Researcher: The target is a FadR-family DNA-binding transcriptional regulator, possibly just one domain of it: MSAEGVSALQAQMTALRAIAPARSGNVFEETIECLLQIIRLGIIPPGQRFPPERELADQLGISRATLREAISELQSAGWVNVRRGRGGGTFVTKSRAEAAAGDAGSGSGVSAGARTKRIDDSPGSGFSPEEVDDTLMWRKVIEIGIAEVAAAQDLTAAQRGQLASALDASRASDMASYRRLDSQLHLTWAQMTGSPSLVRSMVESRTRANKLLERIPMIEPNLVHSHEQHRHIHEAILAGDSEAARSAMAEHLDGTAALLRGFLAAPQ

The starting binder is a nanobody, numbered sequentially along its chain: QVQLVESGGGLVQPGGRLRLSCAASGFTDDKYVVQWYRQSPGTERELVAAIYIGDGTTDYGDSVKGRFTISRDNAKTTVYLEMNSLKPEDTATYYCSAFDRYELYWGRGTQVTVSS

Folding the sequences together gives this model.
């Protein structure tokens, strides 16, 4: 594993610690939500393996039994594939079609049917106009503040390398990977703050926003514009210009909100 | 005031062709995207094609690639959608839309019906 690969693994582990369940209410449901956030945000990318169950349970602060049950539910819902034997483990599904051909023959008896209603991946489904407005407002406050704080940090060479790699990966994305790599870029900005609470807030913001944004199609001209806006935010953070970072993020988020609101308010 | 006016919809037989126009006015520069969307009753609105007015960069929905072409006139005031090899599945209301980085605008739509 290269020096860049070691740095990326460290960033993954930091993100995992920041999004561990709060241990309030139903631990099983919170574990499912945590694992879904890990997958949807690309902390463990499609086709890659989760850490071994013991290590993962330890890092998330949950029992191995709870983790196994949550993984079984996610496998039934098509989010992961569990492979047995040497070289096995829990792998993030490369595509939703892979789930249909997955380990259907396991015979575990644990049915996703009784619990699939708790895994909501429908874009915009169940959101009221008030929830949309709340999500967009919360996103704006959190992410602008994150950009401002990130720009105020004395970033190490490794952190500057992380930022450059995340920006390059997002710019090199295709339609299938854009949402994941865009989320990783925003998470990298949050990680530069050094605040686990701000990373957790960014995770929640991205999770809610991505569900809404899946309702609108990605088009090449809009992606090109978004990449330019991302570059401006990146440059402001590296320059240590907190005010420029705030302004660039505000412009980016205002444009995205306008696109979403305009699409959701489209004539019927 | 930004205005988008669609025209060119109508009834056509399978295998036929139509040309839709969107007259776009009220923009202060050429830094905006014009888009065609379509919607059939009971379905979600679907991207058909998009063009960035500034440099002419285009994009197409998977269901229309190779059959539809989006373009703009030299004055950059009208966007065209050339629809060839039309199928009954192309029957929908077609909406012109524009995004200038600050607002998303919609036209009122024009009906396209592909029927024998």
């Amino acid at each position: 594993m290269s020096a860049e690969g070691v740095s990326a693994l460290q960033a993954q582990m930091t993100a995992l610690r920041a999004i561990a369940p709060a241990r309030s209410g139903n631990v099983f449901e919170e574990t499912i939500e945590c694992l879904l956030q890990i997958i949807r945000l690309g902390i463990i990318p499609p086709g890659q393996r989760f850490p071994p169950e013991r290590e993962l349970a330890d890092q998330l602060g949950i029992s191995r039994a709870t983790l196994r049950e949550a993984i079984s539910e996610l496998q039934s819902a098509g989010w992961v594939n569990v492979r047995r034997g040497r070289g096995g483990g829990t792998f993030v599904t490369k595509s939703r079609a892979e789930a249909a051909a997955g380990d259907a023959g396991s015979g575990s008896g644990v049915s996703a049917g009784a619990r699939t209603k708790r895994i909501d991946d429908s874009p915009g489904s169940g959101f009221s106009p008030e929830e949309v407005d709340d999500t967009l407002m919360w996103r704006k406050v959190i992410e602008i503040g994150i950009a401002e704080v990130a720009a105020a940090q004395d970033l190490t060479a490794a952190q500057r390398g992380q930022l450059a790699s995340a920006l390059d990966a997002s710019r090199a994305s295709d339609m299938a990977s854009y949402r994941r790599l865009d989320s990783q870029l925003h998470l990298t900005w949050a990680q530069m703050t050094g605040s686990p609470s701000l990373v957790r807030s960014m995770v929640e913001s991205r999770t809610r926003a991505n569900k809404l944004l899946e309702r609108i199609p990605m088009i090449e001209p809009n992606l090109v514009h978004s990449h330019e806006q991302h570059r401006h935010i990146h440059e402001a953070i590296l320059a240590g210009d907190s005010e420029a970072a705030r302004s660039a993020m505000a412009e980016h988020l205002d444009g995205t909100a306008a696109l979403l609101r305009g699409f959701l308010a489209a004539p019927q | 005031q930004v205005q988008l006016v669609e025209s060119g919809g109508g009834l056509v037989q399978p295998g036929g062709r139509l040309r839709l126009s969107c007259a776009a006015s009220g923009f202060t520069d050429d830094k905006y995207v014009v888009q065609w969307y379509r919607q059939s009753p009971g379905t979600e609105r679907e991207l058909v094609a998009a063009i960035y007015i500034g440099d002419g960069t285009t994009d197409y929905g998977d269901s229309v690639k190779g059959r539809f072409t989006i373009s703009r006139d030299n004055a950059k005031t009208t966007v065209y959608l050339e629809m060839n090899s039309l199928k009954p599945e192309d029957t929908a209301t077609y909406y012109c839309s524009a995004f200038d980085r600050y607002e998303l605008y919609w036209g009122r739509g024009t009906q396209v019906t592909v029927s024998s």

Where does it sit?

Modeller: Every structure and outcome here is computed, not measured. The binder's CDR1 and CDR2 meet the target's Ile219, Glu220 and Pro221. CDR3 reaches His225 and a helical face running from Gly255 to Phe263, while framework residues touch Pro217, Phe263 and Ala266.

Researcher: True or false: Asp59Lys/Phe99Tyr favors binding relative to the starting design, our parent.

Modeller: False; it is predicted to disfavor binding strongly. In the parent, CDR2's Asp59 hydrogen-bonds to the backbone of target Glu220, and CDR3's Phe99 rests on target Gly255, Ala258 and Leu259. The variant has no reliable placement. A reversed charge or a hydroxyl against a nonpolar patch could be responsible.

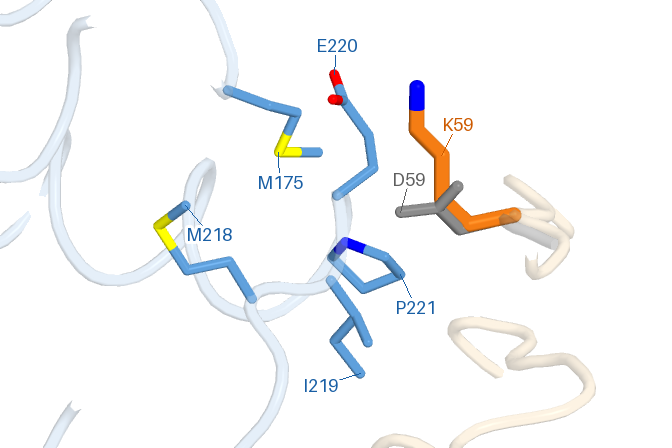
Asp59Lys, overlaid on the parent's pose near target Ile219, Glu220 and Pro221, with the old side chain gray, the new orange and target residues blue. These views use one predicted model apiece and draw its polar contacts as dashes; some don't hold up in repeat predictions, and the text doesn't count them.

Researcher: Would Phe99Met alone bind better or worse than the parent?

Modeller: Far worse, by prediction, with no dependable pose. Methionine is also hydrophobic, so the patch around target Ala258 and Leu259 probably needs the shape of phenylalanine's flat, rigid ring.

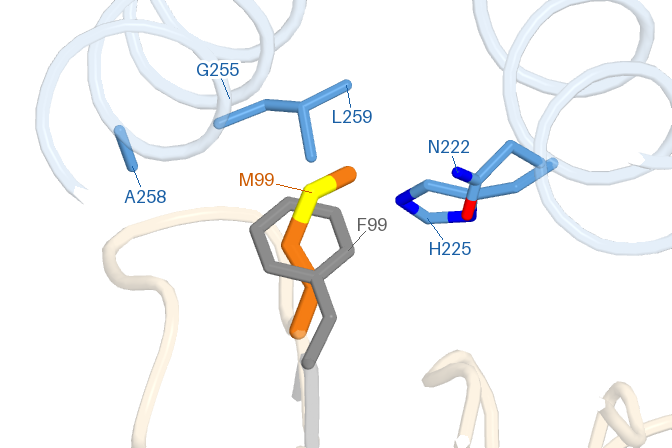
Phe99Met with target Gly255, Ala258 and Leu259.

Researcher: Is Glu103Thr expected to keep, gain or lose binding?

Modeller: It is likely to keep it. This CDR3 position only grazes target Ala258 with either side chain, so its charge seems to matter little. The parent stays.

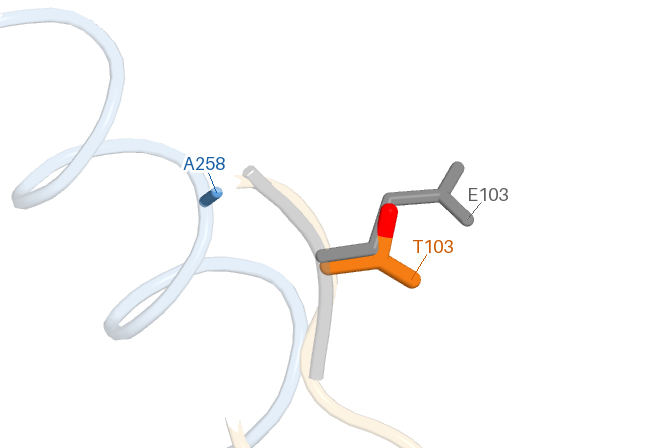
Glu103Thr with target Ala258.

Researcher: Does Thr57Leu make the binder stickier?

Modeller: Yes, it is predicted to be stickier, and becomes the parent. Both residues at this CDR2 position lie against target Glu220 and Pro221. The partners are unchanged, but leucine plausibly covers the proline ring and glutamate's hydrocarbon stem better than small, polar threonine.

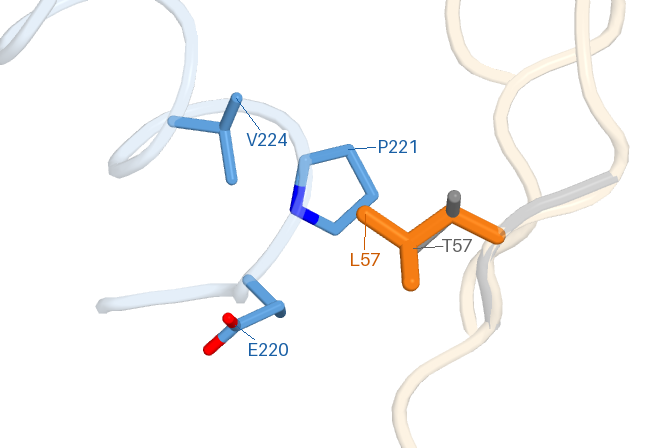
Thr57Leu, with the old binder overlaid on the new pose, beside target Glu220, Pro221 and Val224.

Researcher: Suppose we swap in Leu57Ile/Arg101Tyr/Tyr102Asn. Is that an upgrade?

Modeller: Yes, a predicted upgrade, and all three carry forward. In CDR3, Arg101 leans on target His225; Tyr101 keeps that contact and adds packing and a hydrogen bond with target Asn222. Ile57 retains leucine's partners, position 102 only brushes target Ala258 either way, and binder Asp59 now touches target Ile219. The new hydrogen bond is an appealing explanation, but the substitutions arrive together and none can claim the gain.

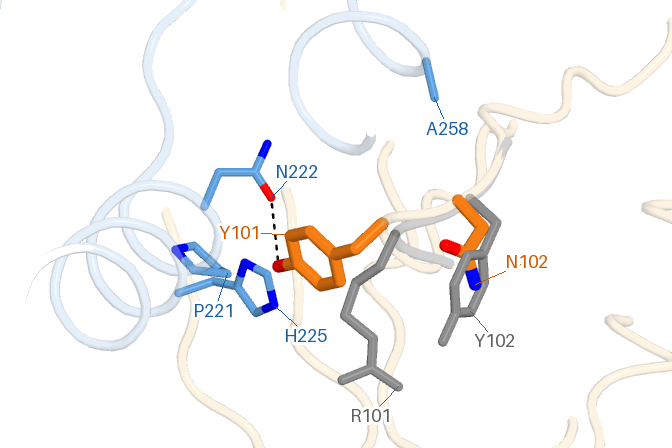
Arg101Tyr and Tyr102Asn with target Asn222, His225 and Ala258.

Researcher: True or false: Val33Ala/Ile57Glu favors binding over this parent.

Modeller: False; predicted binding falls sharply. CDR1's Val33 sits against target Pro221, whereas alanine hardly reaches it or Asn222. Glu57 replaces nonpolar packing with a negative charge near target Glu220, and binder Asp59 ends up close to that same charge. Lost packing and repulsion may both contribute.

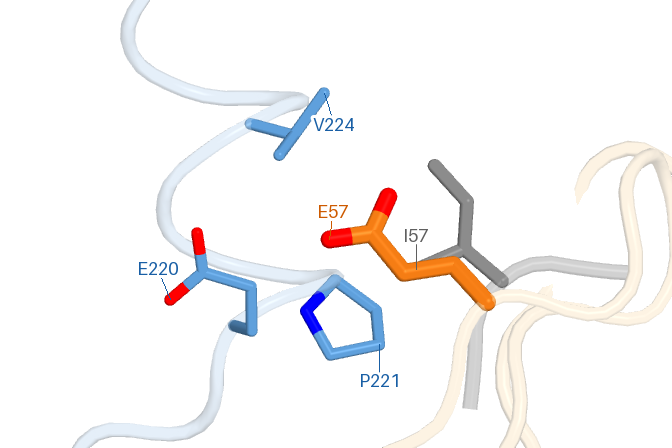
Ile57Glu with target Glu220, Pro221 and Val224.

Researcher: Would Phe99Val bind better or worse?

Modeller: Much worse, in the prediction. The parent's ring covers target Ala258 and Leu259, while the valine variant finds no convincing pose. As with methionine, hydrophobicity alone seems insufficient, and valine may also be too short.

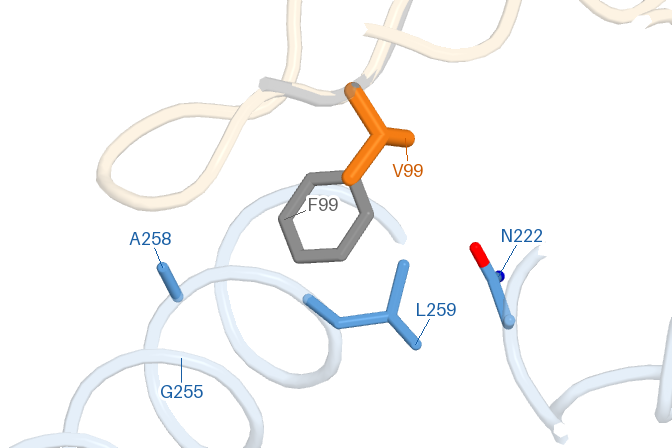
Phe99Val, overlaid on the parent's pose, with target Gly255, Ala258 and Leu259.

Researcher: Should Tyr101Leu keep, gain or lose binding?

Modeller: It is expected to lose a great deal. Leucine still touches target His225 but gives up the packing and hydrogen bond with Asn222. Binder Phe99 picks up target Gly255, yet framework residues Arg45, Leu47 and Trp106 lose contacts with target Pro267, Pro217 and Ala266, respectively. Tyrosine's reach and polar tip may help seat the whole binder.

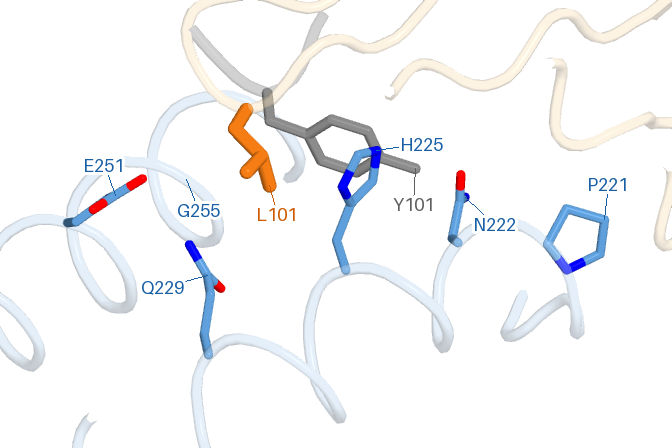
Tyr101Leu with target Pro221, Asn222 and His225.

Researcher: Is Ile57Tyr/Phe99Met any stickier?

Modeller: No, it is modelled as far less sticky. No trustworthy pose remains to replace Ile57's packing on target Glu220 and Pro221 or Phe99's on Ala258 and Leu259. Phe99Met is damaging by itself in the starting design, so this says little about tyrosine at 57.

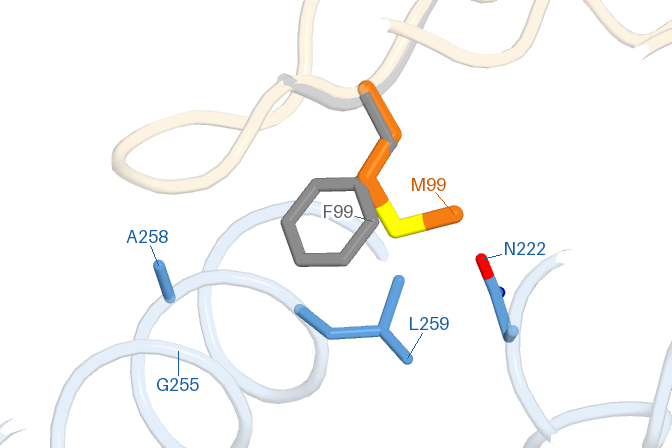
Phe99Met, overlaid on the parent's pose, with target Gly255, Ala258 and Leu259.

Researcher: Would Ser97Thr/Leu104Val be an upgrade?

Modeller: Yes, a computed upgrade, and this design is the new parent. In CDR3, Val104 keeps leucine's contacts with target Leu259, Gly262 and Phe263, and Thr97 lightly touches Phe263 where serine has no steady partner. The framework contacts shift too. Binder Glu44 gains a backbone hydrogen bond to target Arg118, Arg45 loses its bond to target Pro267, and Trp106 trades target Ala266 and Pro267 for Ile119. The pair may let the binder settle differently, though their separate effects are unknown.

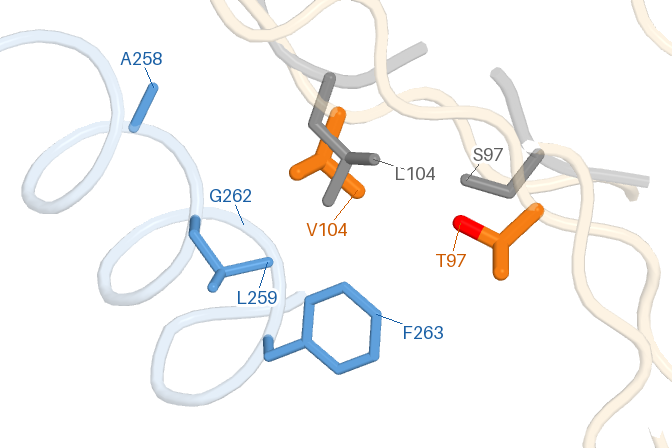
Leu104Val and Ser97Thr with target Leu259, Gly262 and Phe263.

Researcher: True or false: Tyr101His favors binding.

Modeller: False; it is predicted to hurt badly, leaving no reliable pose. Histidine is aromatic and can hydrogen-bond, but it is shorter than tyrosine. It may be unable to engage target Asn222 and His225 together, which fits the leucine result.

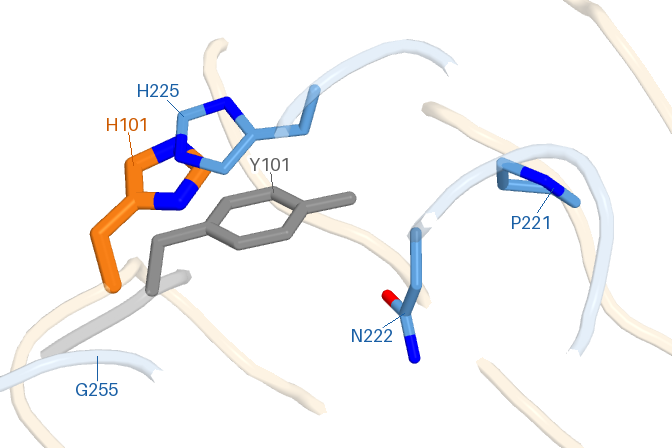
Tyr101His with target Pro221, Asn222 and His225.

Researcher: Would Ile57Glu/Tyr101His/Val104His bind better or worse?

Modeller: Far worse, as modelled, and its placement is uncertain. Tyr101His alone causes a large loss, so the others cannot be judged. Chemically, Glu57 would again approach target Glu220, and His104 would put a polar ring where valine meets target Leu259 and Phe263.

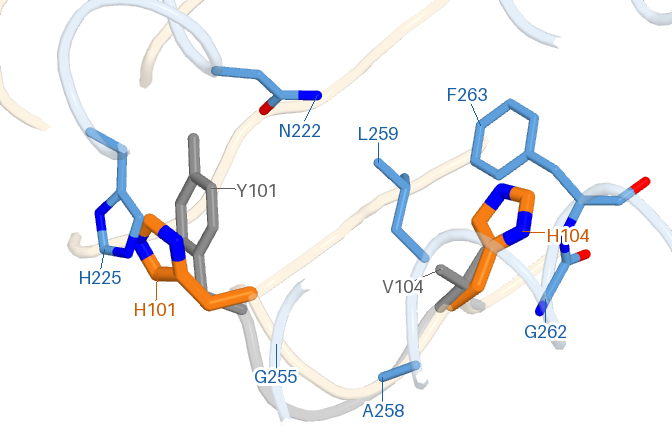
Val104His and Tyr101His, overlaid on the parent's pose, with target Asn222, His225, Leu259 and Phe263.

Researcher: Does Val33Ile/Phe99Ala/Val104Ala keep, gain or lose binding?

Modeller: A heavy loss is predicted, with no credible pose. The alanines strip away most of the side chains covering target Ala258, Leu259, Gly262 and Phe263. Losing Phe99 could be enough, judging by its other replacements, so the effect of Ile33 beside target Pro221 stays open.

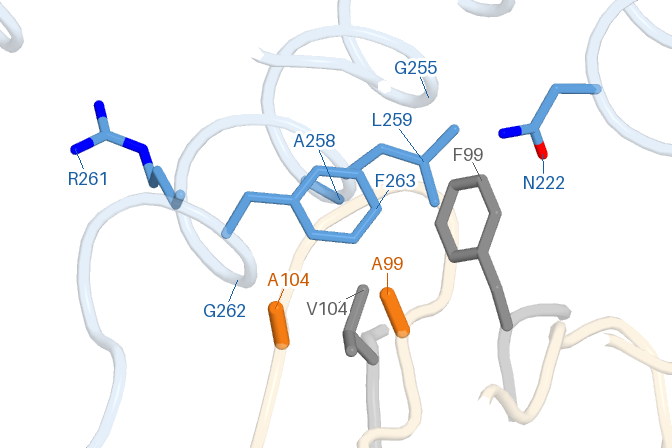
Val104Ala and Phe99Ala with target Ala258, Leu259, Gly262 and Phe263.

Researcher: Does Gln35Trp make it stickier?

Modeller: No, far less sticky by prediction. CDR1's Gln35 contacts target Ile219, and tryptophan adds Leu259 and Phe263. However, binder Ala50 loses target Ile219, Trp106 loses target Ile119, and Glu44's hydrogen bond to target Arg118 disappears. The bulky ring may wedge the surfaces apart, gaining local contact at its neighbors' expense.

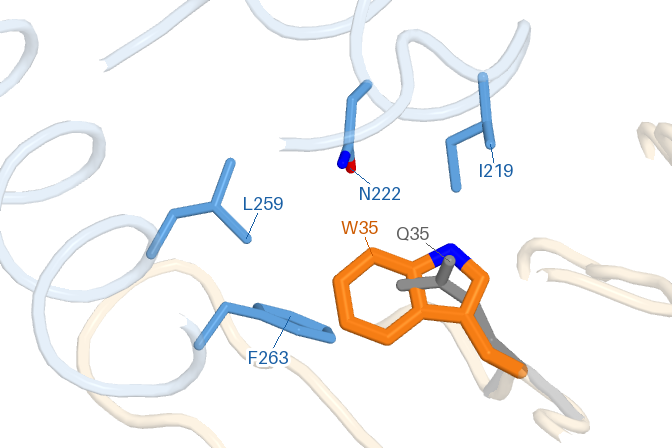
Gln35Trp with target Ile219, Leu259 and Phe263.

Researcher: Which design is best overall?

Modeller: The one carrying Thr57Ile/Ser97Thr/Arg101Tyr/Tyr102Asn/Leu104Val. It is predicted to bind far better than the start, with a confidently modelled interface: QVQLVESGGGLVQPGGRLRLSCAASGFTDDKYVVQWYRQSPGTERELVAAIYIGDGITDYGDSVKGRFTISRDNAKTTVYLEMNSLKPEDTATYYCTAFDYNEVYWGRGTQVTVSS

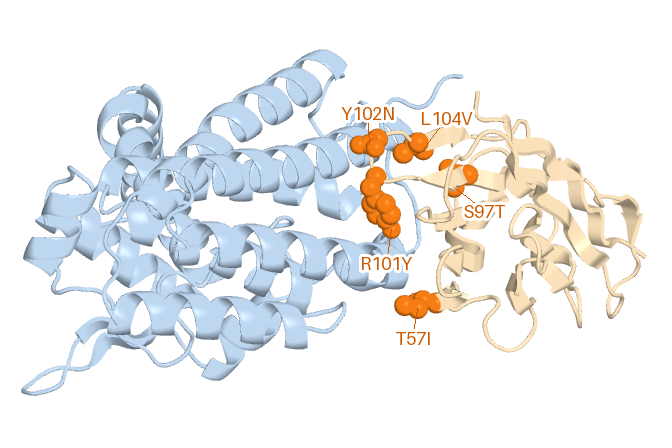
The final complex, with the target pale blue, the binder pale orange and side chains that differ from the start as orange spheres.

Researcher: What does this target want from a binder?

Modeller: The predictions favor nonpolar cover for the target's Ala258 to Phe263 face, with phenylalanine at binder position 99 and a compact aliphatic residue at 104, here valine paired with Thr97. They favor tyrosine at 101, bridging target Asn222 and His225, and leucine or isoleucine at 57, joining Val33 against target Pro221. Binder Asp59 retains its hydrogen bond to the target's Glu220 backbone.

The framework contributes as well in the final model. Binder Tyr37 and Trp106 meet target Ile119 and Phe263, while Glu46 and Asp62 form salt bridges with target Arg118 and Lys117, respectively. The peripheral position 103 looks tolerant.

The predictions argue against replacing Phe99, shortening Tyr101, crowding position 35 with tryptophan and, less certainly, adding negative charge at 57 beside target Glu220.